# An antibody against a Myb-like domain, one side chain at a time

How do you grip a surface where charged and greasy side chains sit side by side? This site spans helices and a neighboring loop, mixing glutamates, which are costly to strip of water, with basic residues and small nonpolar patches. Our target is the Myb-like domain of Myb/SANT-like DNA-binding domain-containing protein 4 from Xenopus tropicalis, and our binder is an antibody Fv. Every interface here is predicted, and every change in binding is a computer model's judgment of it, with nothing measured.

Here is the target: LKRKRKSNFSVQETQTLLKEIKKRRDIIFSKQLNTTINEMKRKAWEEIAECVNALGEGEQRTGTEVKRRYLDWR

Here is the starting design: VH: QVQLVQSGAEVKKPGSSVKVSCKASGGSFSIAAIHWVRQAPGQGLEWIGRILVHIDLTNYNQKFKGRATITADKSTSTAYMELSSLRSEDTAVYYCARMGYYPRSFNAYWGQGTLVTVSS VL: QIQLTQSPSSLSASVGDRVTITCSASSSVKNFYWYQQKPGKAPKAWIYYASNLQSGVPSRFSGSGSGTDYTLTISSLQPEDFATYYCQQDHKTLVTFGGGTKVEIK

Backbone model:
Amino acid sequence: LKRKRKSNFSVQETQTLLKEIKKRRDIIFSKQLNTTINEMKRKAWEEIAECVNALGEGEQRTGTEVKRRYLDWR
Amino acid sequence: QVQLVQSGAEVKKPGSSVKVSCKASGGSFSIAAIHWVRQAPGQGLEWIGRILVHIDLTNYNQKFKGRATITADKSTSTAYMELSSLRSEDTAVYYCARMGYYPRSFNAYWGQGTLVTVSS
Amino acid sequence: QIQLTQSPSSLSASVGDRVTITCSASSSVKNFYWYQQKPGKAPKAWIYYASNLQSGVPSRFSGSGSGTDYTLTISSLQPEDFATYYCQQDHKTLVTFGGGTKVEIK
Repeated sequence: LKRKRKSNFSVQETQTLLKEIKKRRDIIFSKQLNTTINEMKRKAWEEIAECVNALGEGEQRTGTEVKRRYLDWR
Repeated sequence: QVQLVQSGAEVKKPGSSVKVSCKASGGSFSIAAIHWVRQAPGQGLEWIGRILVHIDLTNYNQKFKGRATITADKSTSTAYMELSSLRSEDTAVYYCARMGYYPRSFNAYWGQGTLVTVSS
Repeated sequence: QIQLTQSPSSLSASVGDRVTITCSASSSVKNFYWYQQKPGKAPKAWIYYASNLQSGVPSRFSGSGSGTDYTLTISSLQPEDFATYYCQQDHKTLVTFGGGTKVEIK
């Protein structure tokens, strides 16, 4: 089955990712476990992806893809 | 839902400046990519420039460099486009548009347009 | 700067006709879009990334192309399709529109 690999983030994409996570840290790092908080986290990651995508420096990514990159990088 | 509401029509004299506003509601303004596009009567679409609000980065069509200034005010969720040294050929409808780029979708939300008339 | 040459500039067609609009770029582009515009209204995004229909766009519309040459096709023209169509590209933060194709009732 076909596996696709997206390129690494550029320096500016990475800087934007980290900056936008920091702006949303109260949601992203909330320890509450309920459907409302989980949906807020999902929307936060989609907003972060939009910021990164608007740079026009690489492939366009979903919120899930930018979250995975952050977790992998850490 | 994203909505963009622009300021009203303006009549200007040659040599003056105009500043068109674009107030956004729905969605997060702080991450918006706002484009400005104009259309002269009976003519096609012409890109002026855009701003990435989250990093305050602007890019302009070379034709408008030196005359156009695009800004954003996060506190009022409003983008602005100012065009200076107006001439009669600047008579056009000026649009703002918010564009969102995703792997399997593309969102474009347009303001209603602002007619700017430049006449003696 | 990349130039987009759109052809034809206008056409007259009857309901049911197959319509093809072309757009040629002066150099290869990454992202390519089509917009529909009706008189007195803002443009609407119609086709994104060359071939993907926006939500609500009828399946009689299709887009194709890559590199420098792109087409928009209407397989069977309907009364609501009479409008002006614009191609658009973006490349490294700079945007260009084609000159437009006005589709009129014959």

HC and LC mark the antibody's heavy and light chains, and numbering runs sequentially along each chain. We compare each candidate with the current lead, initially the starting design.

## Around target E50 and A54

We begin in CDR-H2 with HC R50→F, where the arginine just grazes target A54. The mutation is computed to be unfavorable, so arginine stays. The phenylalanine cannot be placed reliably, which leaves no contacts to explain why.

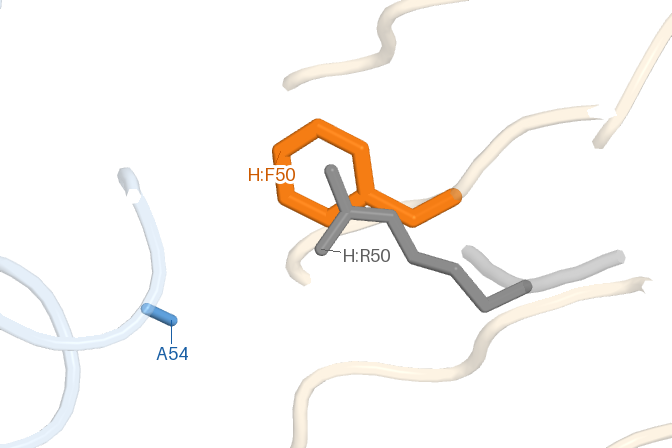
HC R50→F beside target A54, with the old side chain gray, the new one orange and target residues blue. Here and below, any dashes link polar atoms that lie close in one sampled model; the text counts only contacts that most of the models share.

In CDR-H3, HC Y102→Q replaces a tyrosine that lies against target E50 and hydrogen-bonds to it. By the score this is about even, and the current lead stands. Glutamine only brushes target E46, E50, N53 and Q60 through T62, suggesting that the tyrosine's contacts bring little net benefit in this setting.

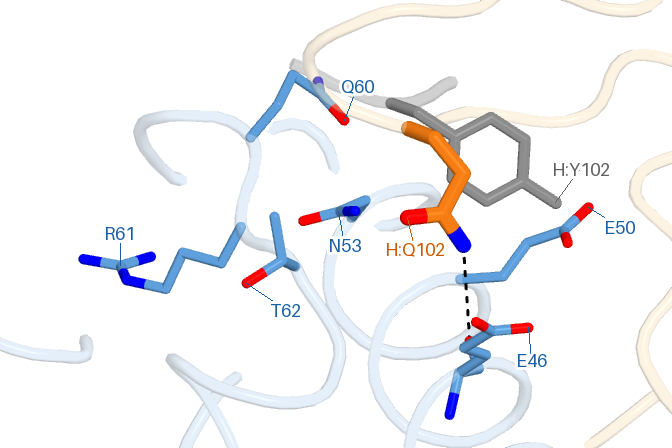
HC Y102→Q among target E46, E50, N53 and Q60 through T62.

Next door, HC P103→W changes a proline resting on the target loop at Q60, R61 and T62. This candidate is inferior by the score, and we keep proline. No dependable pose emerges, though the ring's compactness or its restraint on the backbone may matter.

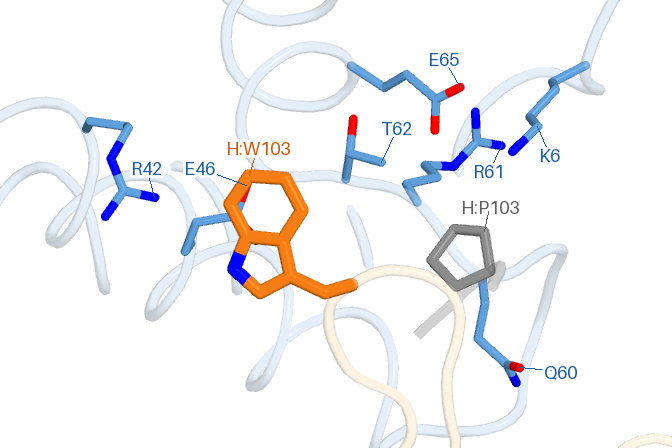
HC P103→W, laid onto the earlier design's pose, with target residues including Q60, R61 and T62.

In CDR-H1, HC I31→F puts an aromatic ring where isoleucine nestles against target E47, E50 and C51. The change is computed to be unfavorable and is dropped. The ring's position is uncertain, so excess bulk is only a guess.

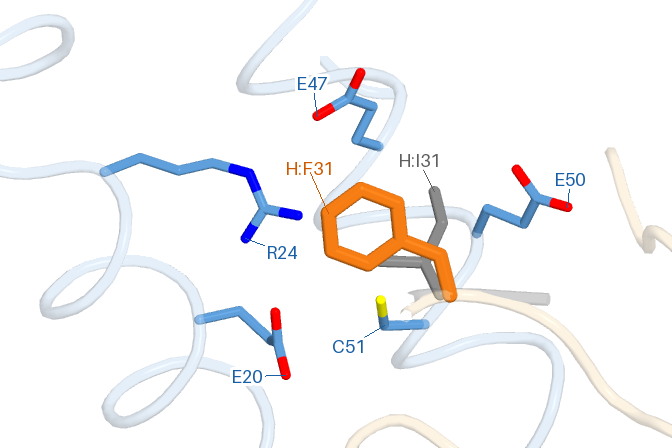
HC I31→F near target E20, R24, E47, E50 and C51.

Back in CDR-H3, HC G100→I adds a side chain where glycine scarcely reaches target E50. The candidate is far superior by the score and becomes the current lead. Isoleucine now presses against E50, while HC Y102 trades its hydrogen bond to E50 for one to the backbone of target E46. Remember that glutamate has a hydrocarbon stem beneath its charge. Covering that stem plausibly helps, as might stiffening the loop.

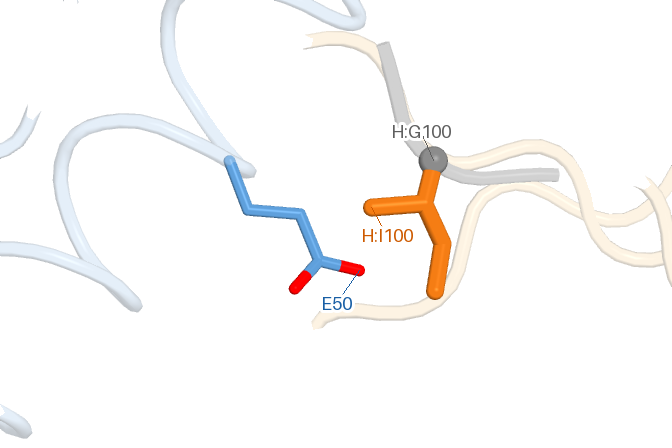
HC G100→I beside target E50.

HC Y102→F removes the hydroxyl from that tyrosine, which now bonds to the target E46 backbone and leans on A49 and E50. This is computed to be favorable, and we carry it forward. Phenylalanine loses the hydrogen bond but keeps the packing. Perhaps the bond never repays the cost of taking the hydroxyl out of water.

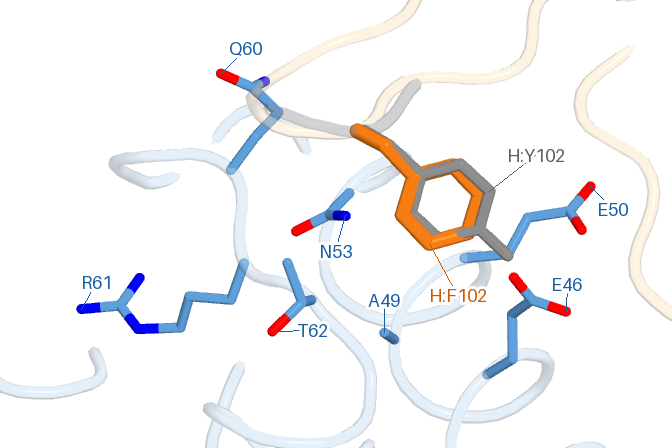
HC Y102→F with target residues including E46, A49 and E50.

## Along the helix from target A49 to L55

HC L52→I swaps isomers in CDR-H2, where leucine sits against target A54 and L55. By the score the result is far inferior, so leucine remains. Isoleucine touches the same residues, so the contacts alone do not explain it. Branching closer to the backbone may spoil the fit.

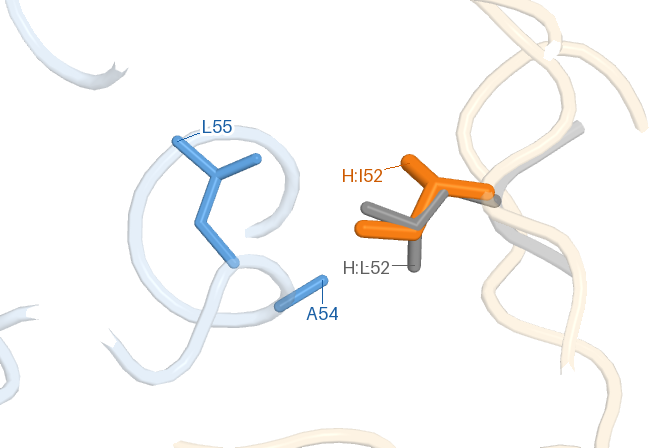
HC L52→I beside target A54 and L55.

With HC F102→S, a small polar side chain replaces the ring covering target A49 and E50. It is computed to be strongly unfavorable, and phenylalanine stays. Serine gives up that packing and merely skims target N53 and Q60. Why, then, is glutamine tolerated here? It is longer, and its comparison is against tyrosine with glycine still at HC 100, so both size and context may count.

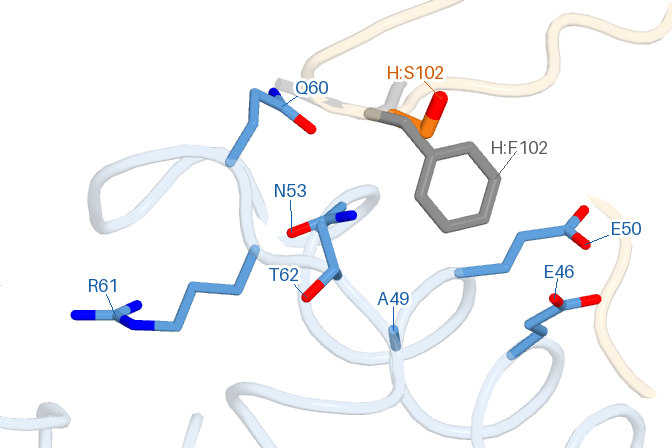
HC F102→S with target residues including A49, E50, N53 and Q60.

HC I55→Y enlarges a CDR-H2 residue that lightly touches target K19 and L55. This candidate is far inferior by the score and is set aside. Yet tyrosine hydrogen-bonds to target T16 and packs against T16, C51 and L55, while HC H54 gains contact with target K19 and a hydrogen bond to E20. These added contacts do not account for the outcome; strain or lost hydration might outweigh them.

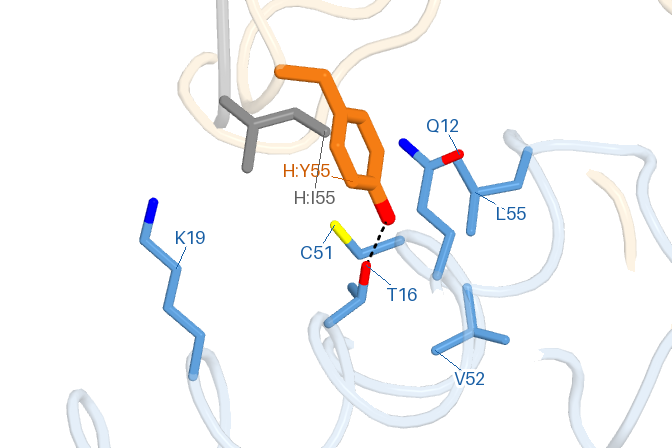
HC I55→Y with target residues including T16, K19, C51 and L55.

## Target E20, C51 and G56

HC H54→N changes the neighboring histidine, which in the current lead rests against target T16, E20 and C51. The candidate is superior by the score and takes over as the current lead. Asparagine keeps the packing on E20 and C51, gives up that on T16, and hydrogen-bonds to E20. A compact, neutral amide seems well shaped to donate to this carboxylate.

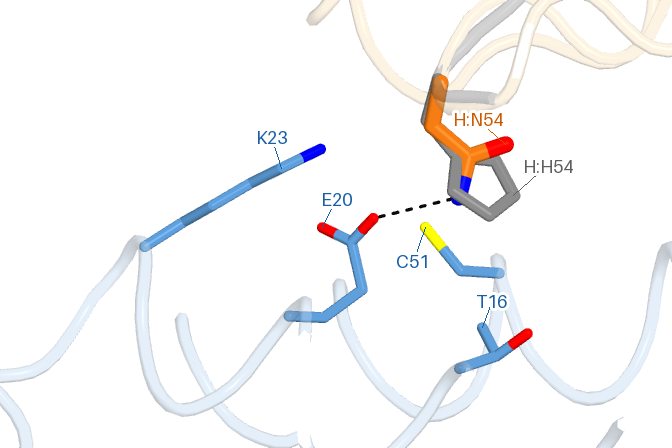
HC H54→N among target T16, E20, K23 and C51.

Over in CDR-L3, LC K92→Y replaces a lysine in glancing contact with target G56. The mutation is computed to be roughly neutral and is not kept. Tyrosine makes the same faint contact, so this position probably lies at the fringe of the interface.

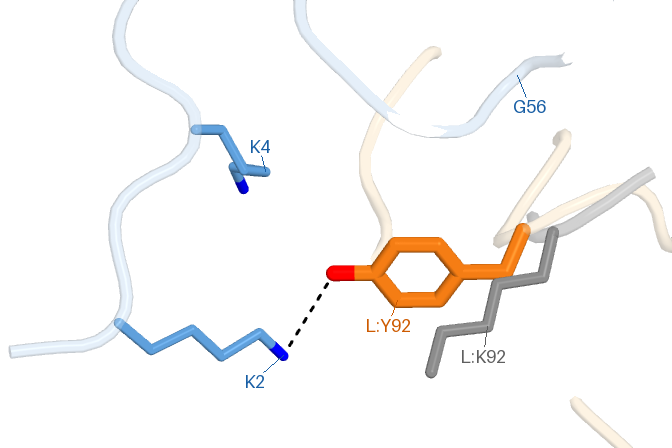
LC K92→Y near target K2, K4 and G56.

We return to CDR-H1 for HC I31→H, again replacing the isoleucine against target E47, E50 and C51. It is inferior by the score, leaving the current lead unchanged. Histidine meets the same partners. Taken with phenylalanine, this suggests that the spot suits an aliphatic side chain better than a flat ring.

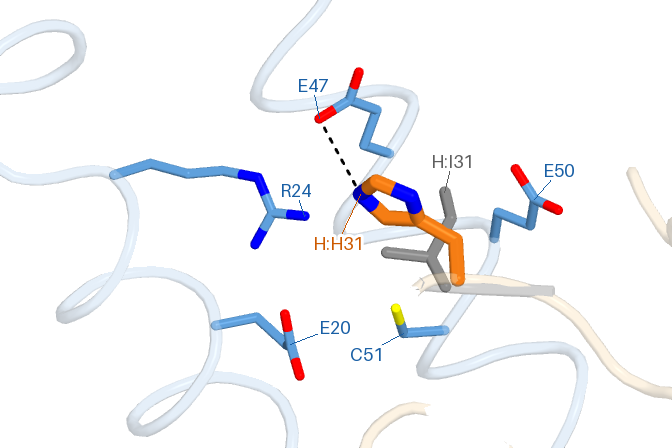
HC I31→H near target E20, R24, E47, E50 and C51.

## CDR-H2 against target E20 and A54

HC N54→D puts a carboxylate in place of the amide that bonds to target E20 and lies against E20 and C51. The effect is computed to be strongly unfavorable, so we retain asparagine. Aspartate forms a salt bridge with target K23, but loses the hydrogen bond and brings its negative charge close to E20. That cost likely exceeds the gain.

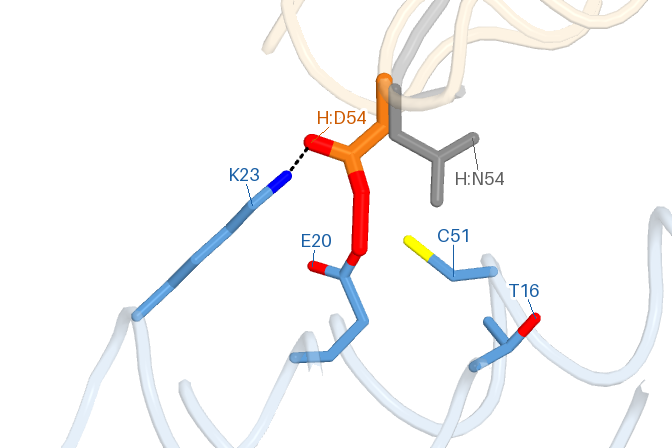
HC N54→D among target T16, E20, K23 and C51.

HC N54→T offers a hydroxyl where that same asparagine meets target E20 and C51. By the score it is far inferior, and asparagine stays. Threonine hydrogen-bonds to target E20 and K23, makes a backbone hydrogen bond to K19 and touches C51, so the contacts offer no clear explanation. With histidine also behind asparagine, I infer that shape matters here alongside charge.

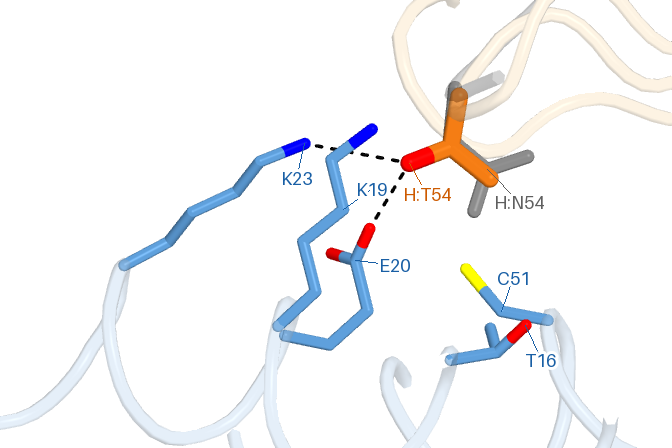
HC N54→T among target T16, K19, E20, K23 and C51.

HC R50→Y replaces an arginine that, in the current lead, hydrogen-bonds to the backbone of target A54. The mutation is computed to be strongly unfavorable and is discarded. Tyrosine, like phenylalanine, has no trustworthy placement. Arginine's flexible reach or its charge may be something neither ring can supply.

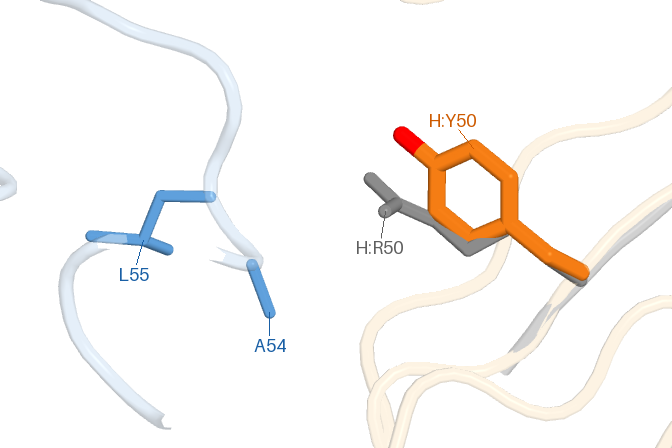
HC R50→Y, laid onto the earlier design's pose, near target A54 and L55.

## The whole interface

The best design overall carries HC G100→I, HC Y102→F and HC H54→N. It is far superior to the start by the score, and its interface is predicted with confidence.

Here is its sequence: VH: QVQLVQSGAEVKKPGSSVKVSCKASGGSFSIAAIHWVRQAPGQGLEWIGRILVNIDLTNYNQKFKGRATITADKSTSTAYMELSSLRSEDTAVYYCARMIYFPRSFNAYWGQGTLVTVSS VL: QIQLTQSPSSLSASVGDRVTITCSASSSVKNFYWYQQKPGKAPKAWIYYASNLQSGVPSRFSGSGSGTDYTLTISSLQPEDFATYYCQQDHKTLVTFGGGTKVEIK

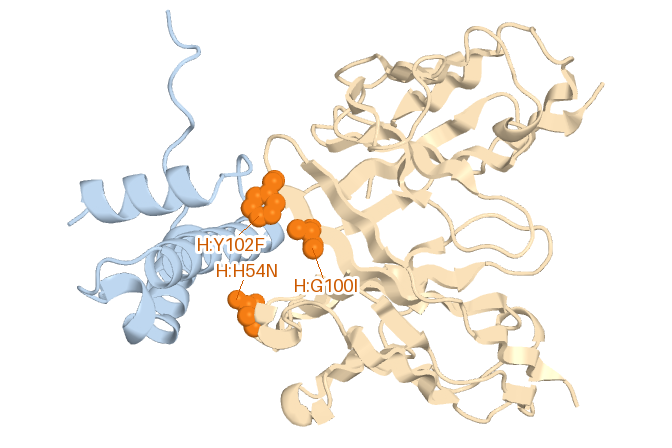
The whole final complex, with the target pale blue, the binder pale orange and side chains that differ from the start as orange spheres.

So what does this target want? The predictions favor a heavy-chain interface built around target E50. HC R98 supplies a salt bridge to it, while aliphatic HC I31 and I100 and the plain aromatic ring of HC F102 pack around it. Nearby, HC Y101 makes a backbone hydrogen bond to target N53, and HC P103 rests on the target loop. In CDR-H2, the predictions favor arginine at HC 50 reaching the target A54 backbone, leucine at HC 52 over target A54 and L55, and a neutral amide at HC 54 facing target E20.

They disfavor the aromatic replacements tried at HC 31, 50 and 103, serine at HC 102, tyrosine at HC 55 and a negative charge beside target E20. They also disfavor isoleucine at HC 52 and threonine at HC 54, both branched next to the backbone. On this surface, predicted binding appears to depend more on how well each side chain fits than on how many hydrogen bonds it adds.